User: The target is ethyl tert-butyl ether degradation protein EthD, from Gammaproteobacteria.

Target sequence: MVYARTAFFQGTLTAPERQEFQDYMRAEVVPILQTFPGMQTLQLNFPEVIDPAGPQDLLLMMQHTYADQAAMDAALASERRTLSMHATNKILDKLAILVYHVNFQREALEPSLAK

Starting antibody Fv, numbered sequentially along each chain: VH: DVQLQESGPSLVKPSQTLSLTCSVTGDSVTRGQWSWIRKFPGNRLEYMGFVDQEGIPHYNPSLKSRISITRDTSKNQYYLDLNSVTTEDTATYYCANLRNGYWGQGTLVTVSA VL: DIVLTQSPATLSVTPGNSVSLSCRASQSFTDGIHWYQQKSHESPRLLIKYDDMRLSGIPSRFSGSGSGTDFTLSINSVETEDFGMYFCQQSISLPPTFGGGTKLEIK

Structure prediction before any mutation:
């Protein structure tokens, strides 16, 4: 069962601050994340439109996947994870951004071929 | 207000395990990173390790063969176990959340026969 | 490990004068130095993060600067409550490390 660790970043930012956050994540954090042991995929999802019932302060949903829970746990215990957290915390502290995580069991299903 | 308080023995014999507890109030040990840091005689500070929001420990490589950091979320506490101590482990031990600048008052642990 | 070397070990100053405390790193980096104050029988107090980001509630007479391997904590017009130990700390590389400290004392 593939496991997906997902980070949800939340905050109220001006347009320049949002650009600063995105640039920092791409330049300083993603390169570290790409070196996590056992990681299969890494995705950055920047919100365009959030339904009125959704979290209006959502800035980024970042997800990375692993073959199983043991692989995910090993990655999270690695020194690479510690480095990424320290690098990320700089921009979070600067811009008052909050983060929380949800770990998912991923079920990947194939679409049907439409008639 | 967030408060951190160390507790445990002040005297430990060589070869024994040093065990300390950090009690956290005003915040949850499930949020962020919760560290152990020690200050040796002569004012040298050493970062020992931390437990993260998922409960996964991360250790200073110089200590990794002897150290264990764990937590109990129901008590909102986290713990330090340092095995096979010597007199060189005599220090003031702090629990801390470095990112937010929260520190306990520190507890002096003397390792002596 | 990144070694942080603080100088001088002791700095004597008359209140009202300005001082600079040095922290030199064994490797080059930016935005990686944090500064702490520790008075006798007290826990360390975080003053400055990421070289120059002063925390809320820290007096404006404290400032941080630096780049490369050379970092400085400056105190303009030292007040009597400023005497104590000052440590620099890095969290860029594992393990996080601290400098040996500078003692600021009354002249």
């Amino acid at each position: 069962m593939v496991y997906a660790r997902t980070a949800f970043f939340q905050g109220t930012l001006t347009a320049p601050e949002r650009q600063e956050f995105q640039d920092y994540m791409r330049a300083e954090v993603v390169p570290i994340l790409q070196t996590f042991p056992g990681m299969q995929t890494l995705q950055l999802n920047f919100p365009e439109v959030i339904d009125p019932a959704g979290p209006q302060d959502l800035l980024l949903m970042m997800q990375h996947t692993y073959a199983d829970q043991a692989a995910m746990d090993a990655a999270l215990a690695s020194e690479r994870r510690t480095l990424s957290m320290h690098a990320t915390n700089k921009i979070l502290d600067k811009l008052a951004i909050l983060v929380y995580h949800v770990n998912f069991q991923r079920e990947a299903l194939e679409p049907s071929l439409a008639k | 207000d967030v408060q951190l308080q160390e507790s445990g023995p002040s005297l430990v014999k060589p070869s024994q395990t040093l065990s300390l507890t950090c009690s956290v109030t005003g915040d949850s040990v499930t949020r962020g990173q919760w560290s152990w840091i020690r200050k040796f005689p002569g004012n040298r500070l050493e970062y020992m390790g931390f437990v993260d929001q998922e409960g996964i420990p991360h250790y200073n490589p110089s200590l990794k063969s002897r150290i264990s950091i764990t937590r109990d979320t129901s008590k909102n506490q986290y713990y330090l176990d340092l095995n096979s101590v010597t007199t060189e482990d005599t220090a003031t031990y702090y629990c801390a959340n470095l990112r937010n600048g929260y520190w306990g008052q520190g507890t002096l642990v003397t390792v002596s026969a | 490990d990144i070694v942080l070397t603080q100088s001088p070990a002791t700095l004597s100053v008359t209140p009202g004068n300005s001082v600079s405390l040095s922290c030199r790193a064994s490797q080059s980096f930016t935005d990686g130095i944090h500064w702490y104050q520790q008075k006798s029988h007290e826990s360390p107090r975080l003053l400055i993060k990421y070289d120059d980001m002063r925390l809320s509630g820290i007096p404006s007479r404290f400032s941080g600067s630096g780049s490369g391997t050379d970092f400085t904590l400056s105190i303009n017009s030292v007040e009597t409550e400023d005497f104590g130990m000052y440590f620099c700390q890095q969290s860029i590389s594992l393990p996080p490390t601290f400098g040996g400290g500078t003692k600021l004392e009354i002249k």

Expert: Every structure and outcome here reflects how a computational model sees the interface, not a laboratory measurement.

User: What does heavy R99K + light I92Y do?

Expert: Heavy Arg99, in CDR-H3, forms a salt bridge with target Asp93, hydrogen-bonds to Asn89 and lies against Leu92; light Ile92 grazes target Leu83. Predicted affinity falls sharply. No reliable pose emerges, so new contacts are unknown. Lysine keeps the charge but may lack arginine's hydrogen-bonding reach, or the bulky tyrosine may interfere.

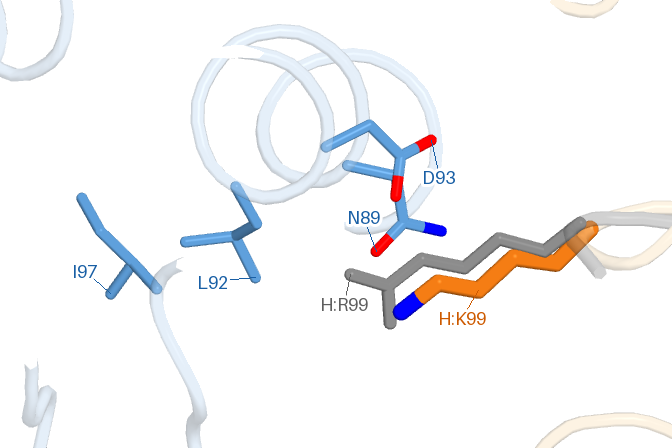
Heavy R99K, with the old side chain gray, the new one orange, and target Asn89, Leu92, Asp93 and Ile97 blue. Only one of the repeated predictions is pictured each time, with dashes for its possible hydrogen bonds; the description keeps to bonds found in a majority of the models.

User: How about heavy Q53Y + light S91L?

Expert: Heavy Gln53 skims target Arg5, Arg81, Met85 and His101, while light Ser91 brushes target His86. The pair is predicted to be harmless but no help, and the baseline stays. Heavy Tyr53 hydrogen-bonds to both arginines and His101; light Leu91 rests on target His86 and bonds to it through its own backbone. These added contacts don't explain the flat result.

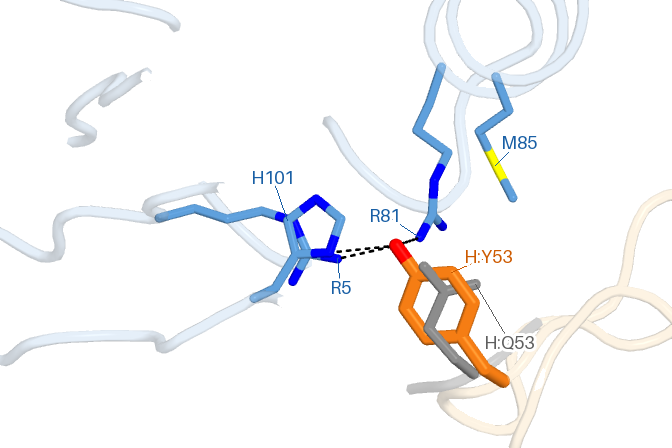
Heavy Q53Y beside target Arg5, Arg81, Met85 and His101.

User: And heavy Q33D + heavy Q53E?

Expert: Heavy Gln33, in CDR-H1, leans on target Met85, and heavy Gln53 has only those glancing contacts. Predicted affinity rises, making this the baseline. Heavy Glu53 forms a salt bridge with target Arg81, heavy Asp33 just reaches target Met85 and His86, and light Ser91 gains a backbone hydrogen bond to that histidine. Negative charge probably suits this arginine-bearing patch, though neither substitution is tested alone.

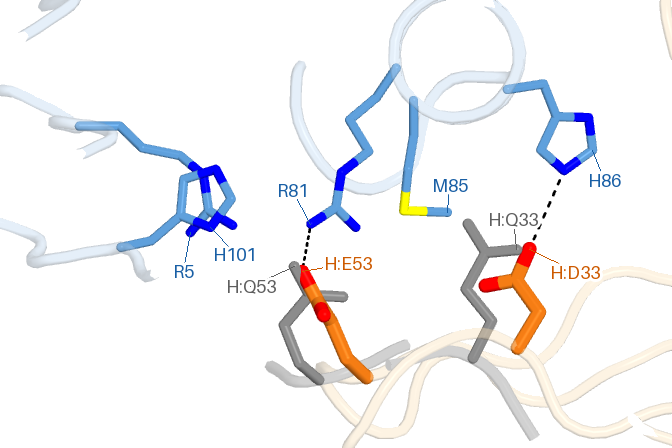
Heavy Q33D + heavy Q53E near target Arg5, Arg81, Met85 and His86.

User: What happens with light M53E + light S93Q?

Expert: Light Met53, in CDR-L2, sits against target Asp93 and Lys94; light Ser93 hardly meets target Leu83. This design is expected to be a much weaker binder. It cannot be placed with confidence, so repulsion between the new glutamate and target Asp93 is only a possible cause.

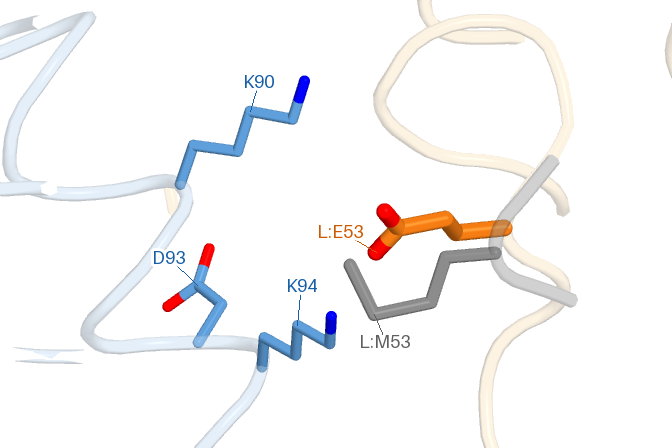
Light M53E with target Lys90, Asp93 and Lys94.

User: What about heavy D52S + heavy N100F?

Expert: Heavy Asp52, in CDR-H2, is salt-bridged to target Arg81, whereas heavy Asn100 has no lasting target contact. Predicted affinity is much higher, and both substitutions enter the baseline. Heavy Ser52 only grazes target Arg81, which now pairs with heavy Asp33 and Glu54 and releases heavy Glu53. Light Met53 leaves target Lys94. Thinning a crowded acidic cluster may allow better pairing, but heavy Phe100, still off the target, could help by shaping CDR-H3.

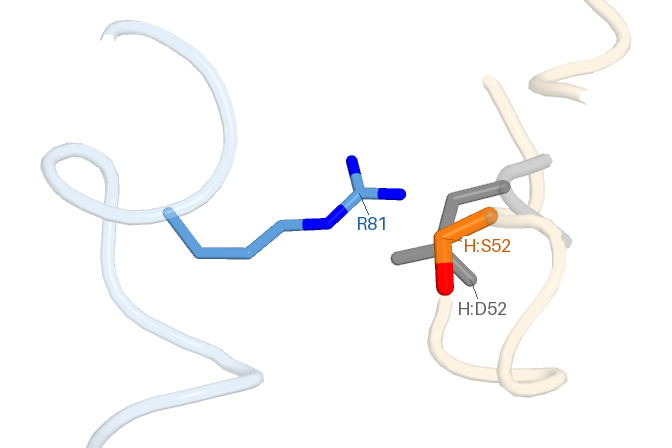
Heavy D52S next to target Arg81.

User: How does heavy F50H + light S91E fare?

Expert: Heavy Phe50 rests on target Thr82; light Ser91, in CDR-L3, lies against target His86 and makes its backbone bond. The combination is predicted to be helpful and becomes the baseline. Both replacements keep those contacts, while heavy His58 gains a hydrogen bond to target Thr82 and light Met53 settles against target Asp93. A more polar setting may suit the threonine's hydroxyl, though the credit cannot be divided.

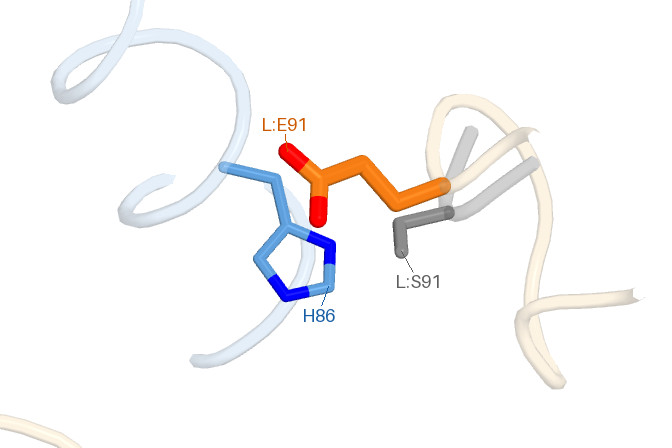
Light S91E alongside target His86.

User: What follows from heavy D33E + heavy R99I?

Expert: Heavy Asp33 pairs with target Arg81, and heavy Arg99 holds target Asn89 and Asp93. Predicted affinity falls steeply. Heavy Glu33 instead contacts target Met85 and hydrogen-bonds to His86, while heavy Ile99 merely leans on target Asn89. Losing both salt bridges is the likely cost; even an acid one carbon longer need not keep the same partner.

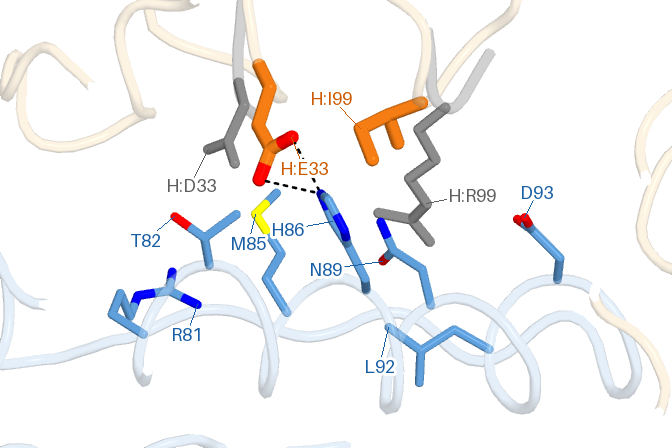
Heavy D33E + heavy R99I among target Arg81, Met85, His86, Asn89 and Asp93.

User: And heavy D33W + heavy S52T?

Expert: Both original residues face target Arg81, the aspartate in a salt bridge and the serine only faintly. The result is a far lower predicted affinity. Heavy Trp33 lies on target Met85, and heavy Thr52 makes no consistent contact. Nonpolar packing apparently cannot replace the charge pair, although threonine's branching may also matter.

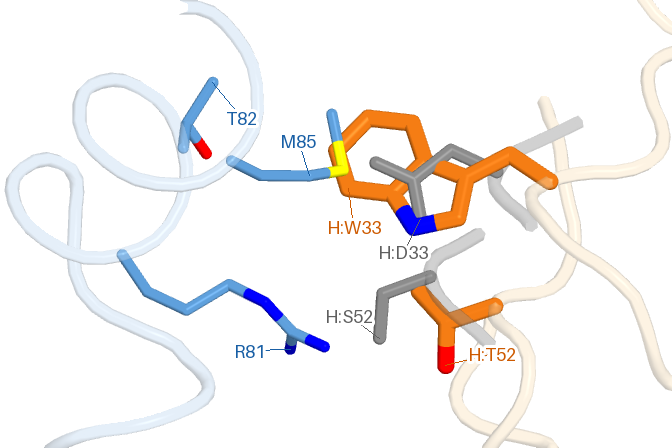
Heavy D33W + heavy S52T with target Arg81, Thr82 and Met85.

User: What does light Y50H + light E91I do?

Expert: Light Tyr50, in CDR-L2, nestles against target Lys90 and Asp93, hydrogen-bonding to the lysine's backbone and to the aspartate. Light Glu91 engages target His86. These substitutions are predicted to be very harmful. Light Ile91 preserves its position's contacts, but light His50 loses the backbone bond and the packing against the aspartate. The smaller ring may not span the site; heavy His58 also loses its bond to target Thr82.

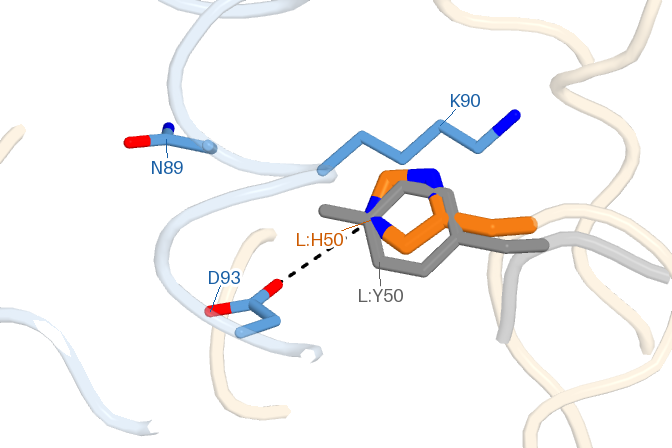
Light Y50H beside target Asn89, Lys90 and Asp93.

User: How about heavy S52A + heavy R99I?

Expert: Heavy Ser52 skims target Arg81, and heavy Arg99 bonds to target Asn89 and Asp93. A much weaker binder is expected. Heavy Ala52 behaves like the serine, but heavy Ile99 trades its polar bonds for contact with target Met85. Heavy His58 switches its bond from target Thr82 to the Leu76 backbone. Every design lacking heavy Arg99 so far suffers, suggesting the arginine matters, though it never changes alone.

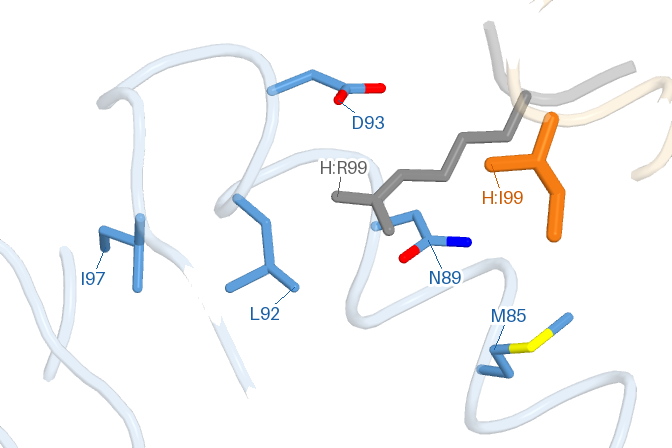
Heavy R99I near target Met85, Asn89, Leu92 and Asp93.

User: What about light L94V + light P96R?

Expert: In CDR-L3, light Leu94 spans target Glu79, Thr82 and Leu83, while light Pro96 brushes target His86. Predicted affinity falls a long way. Light Val94 retains only target Thr82, which light Arg96 scarcely reaches and heavy His58 no longer hydrogen-bonds to. Valine may be too short, and removing proline may reshape the loop.

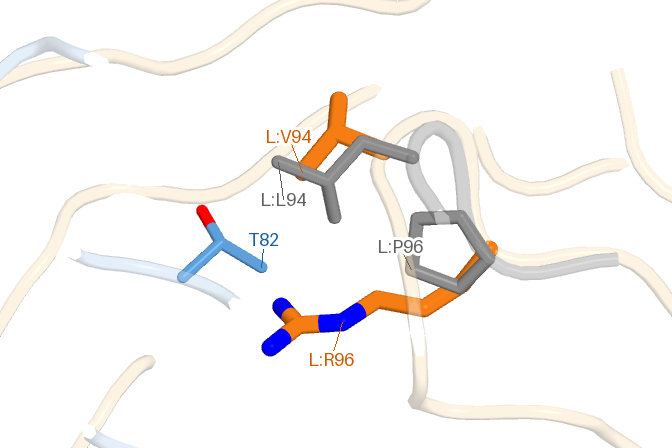
Light L94V + light P96R at target Thr82, with the old binder overlaid on the new pose.

User: And heavy S52W + light P96H?

Expert: The serine grazes target Arg81, and the proline target His86. Predicted affinity is lower. Heavy Trp52 presses on target Arg81 and Met85, light His96 finds no stable partner, and the pose shifts. Salt bridges from heavy Asp33 to target Arg81 and heavy Glu54 to target Arg5 disappear, though heavy Glu53 picks up the latter arginine. Tryptophan's bulk plausibly disrupts the charge network.

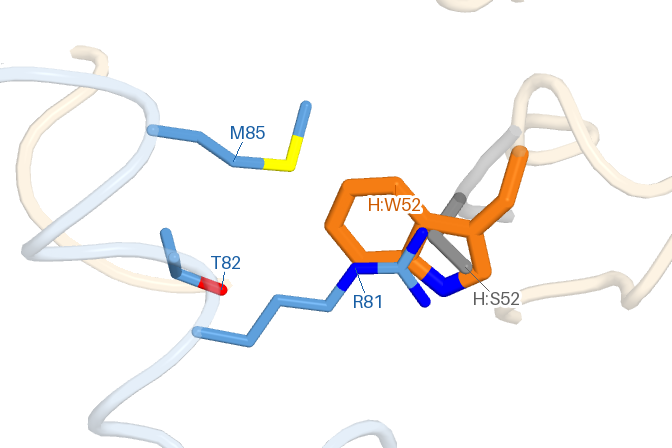
Heavy S52W with target Arg81, Thr82 and Met85.

User: What happens with heavy D33Y + light D31N?

Expert: Both aspartates make salt bridges, heavy Asp33 to target Arg81 and light Asp31, in CDR-L1, to target Lys90. The pair is predicted to be harmful. Heavy Tyr33 rests on target Met85 and His86, light Asn31 touches target Lys90 without the charge pairing, and light Glu91 loses its backbone bond. Weaker electrostatic attraction is a likely reason.

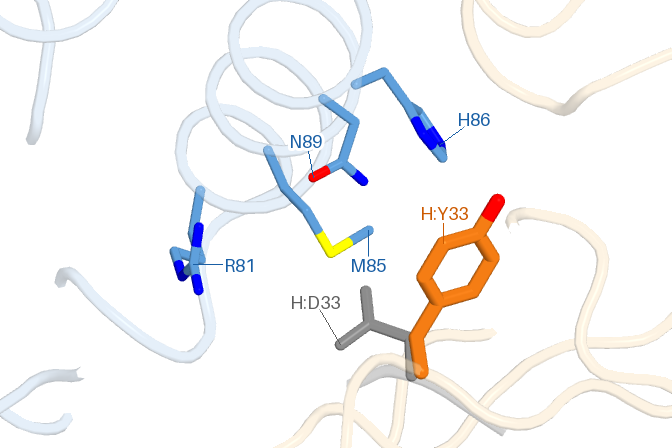
Heavy D33Y among target Arg81, Met85, His86 and Asn89.

User: How does heavy S52G + light Y50V fare?

Expert: Heavy Ser52 lightly meets target Arg81; light Tyr50 grips target Lys90 and Asp93. Predicted affinity is far lower. Heavy Gly52 keeps the faint contact, but light Val50 only leans on the lysine, without hydrogen bonds. New bonds from heavy His50 and His58 don't compensate. Losing the tyrosine probably hurts, though glycine could also loosen CDR-H2.

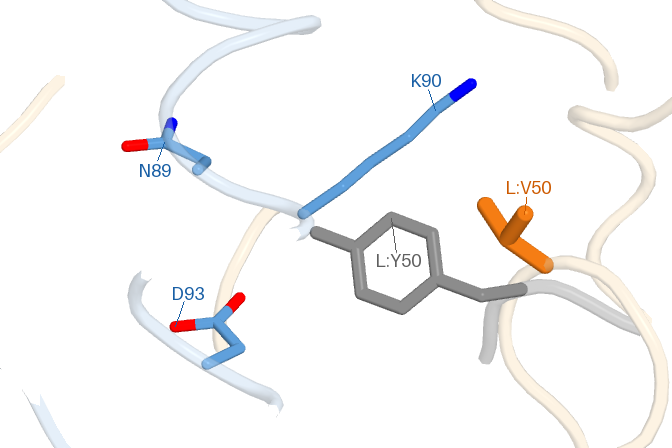
Light Y50V near target Asn89, Lys90 and Asp93.

User: What does light D31S + light L94F do?

Expert: Light Asp31 is salt-bridged to target Lys90, and light Leu94 covers target Glu79, Thr82 and Leu83. Predicted affinity is about unchanged, so the baseline stands. Light Ser31 hydrogen-bonds to the lysine, and light Phe94 covers the same patch as leucine. This salt bridge seems replaceable, which points toward heavy D33Y as the larger problem in its earlier pairing with light D31N.

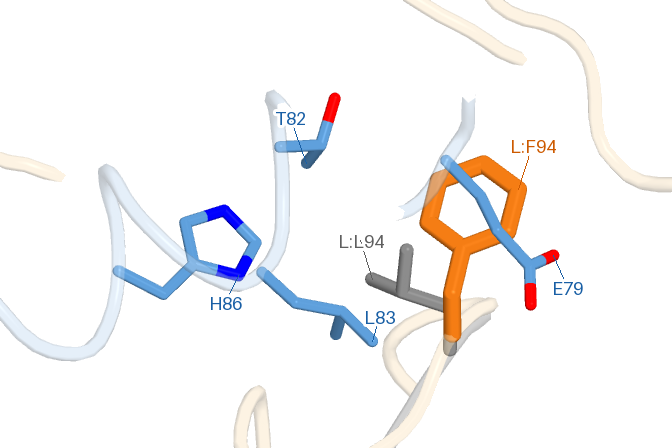
Light L94F beside target Glu79, Thr82, Leu83 and His86.

User: And heavy D33W + light M53R?

Expert: Heavy Asp33 pairs with target Arg81, while light Met53 sits on target Asp93. The design is expected to be a far weaker binder. Heavy Trp33 spreads over target Arg81, Thr82 and Met85; light Arg53 bonds to the backbone of target Lys90 and touches Lys94. The lost salt bridge, common to every replacement of heavy Asp33, is the leading suspect.

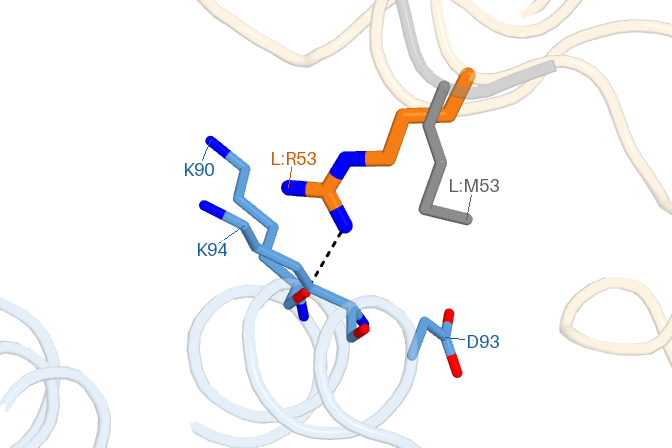
Light M53R with target Lys90, Asp93 and Lys94.

User: How about heavy E54W + light L94Y?

Expert: Heavy Glu54 forms salt bridges with target Arg5 and Arg81, and light Leu94 occupies the patch around target Thr82. Predicted affinity falls greatly. Heavy Trp54 only skims target Arg5, light Tyr94 has no persistent contact, and heavy Ile56 leaves target Leu76. Losing the acid probably matters, and tyrosine's hydroxyl may fit poorly where phenylalanine is tolerated.

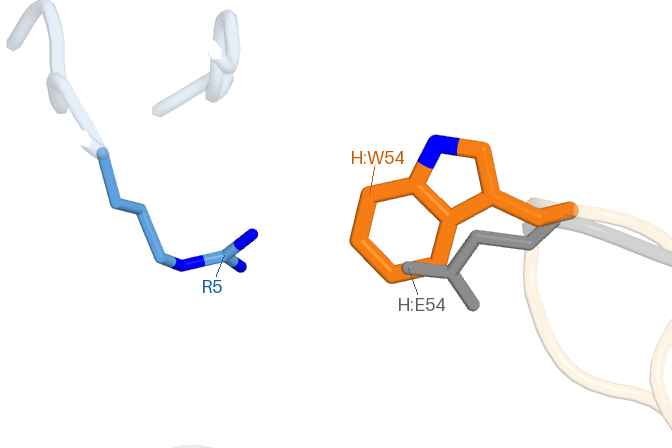
Heavy E54W at target Arg5, with the old binder superimposed on the new pose.

User: What about heavy I56H + light E91P?

Expert: Heavy Ile56 lies against target Leu76 and Ala77; light Glu91 rests on target His86 and makes the backbone bond. Together the substitutions are predicted to be harmless, without gain, and the baseline stays. Heavy His56 keeps the same partners, and light Pro91 keeps the bond, suggesting the acid there is dispensable. Elsewhere, light Tyr50 loses its hydrogen bond to target Asp93, while light Asp31 gains a backbone bond to target Lys90 but nears the like-charged target Glu28.

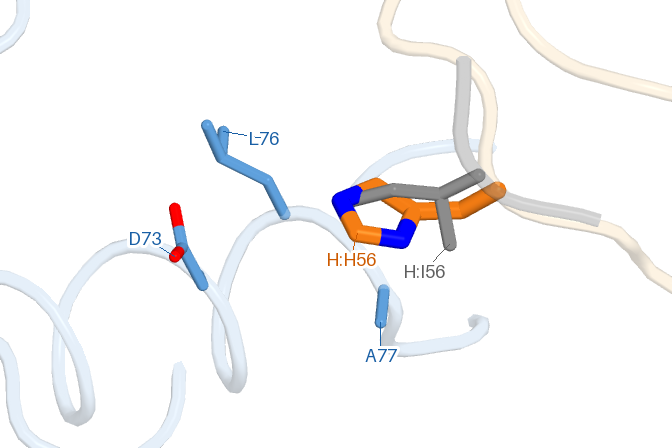
Heavy I56H alongside target Asp73, Leu76 and Ala77.

User: Which design is best overall?

Expert: The baseline carrying heavy Q33D + F50H + D52S + Q53E + N100F and light S91E. Its predicted affinity is far higher than the start's, and its interface is modelled with confidence.

Its sequence: VH: DVQLQESGPSLVKPSQTLSLTCSVTGDSVTRGDWSWIRKFPGNRLEYMGHVSEEGIPHYNPSLKSRISITRDTSKNQYYLDLNSVTTEDTATYYCANLRFGYWGQGTLVTVSA VL: DIVLTQSPATLSVTPGNSVSLSCRASQSFTDGIHWYQQKSHESPRLLIKYDDMRLSGIPSRFSGSGSGTDFTLSINSVETEDFGMYFCQQEISLPPTFGGGTKLEIK

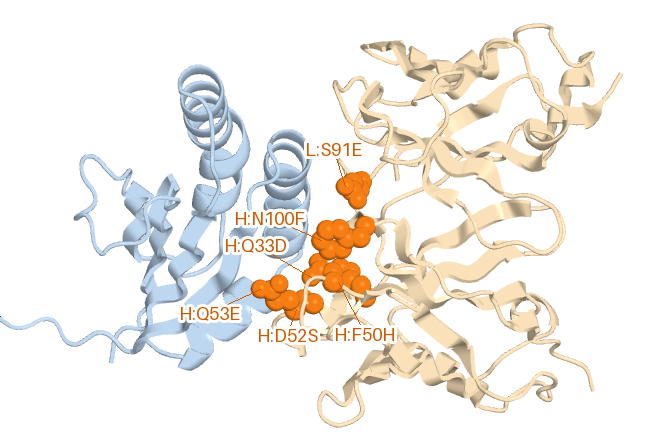
The whole final complex, with the target pale blue, the binder pale orange and side chains that differ from the start as orange spheres.

User: What does this target want from a binder?

Expert: The predictions favor matched charges across a largely helical site, though paired substitutions make each position's role an inference. Acidic heavy Asp33 and Glu54 meet target Arg81, with the glutamate also reaching target Arg5. Nearby, heavy Ser52 is small and neutral, and heavy Glu53 bonds to target His101. Basic heavy Arg99 and light Lys49 meet target Asp93, while light Tyr50 supplies a polar aromatic side chain against target Lys90 and Asp93.

Between these patches, they favor heavy His50 and His58 around target Thr82, and leucine or phenylalanine at light 94. Light 31, light 91 and heavy 56 appear more permissive.

They disfavor replacing heavy Asp33, heavy Glu54, heavy Arg99 or light Tyr50, and suggest caution with bulk at heavy 52, charge at light 53 or loss of light Pro96. Above all, they argue against trading the heavy chain's remaining salt bridges for nonpolar contact.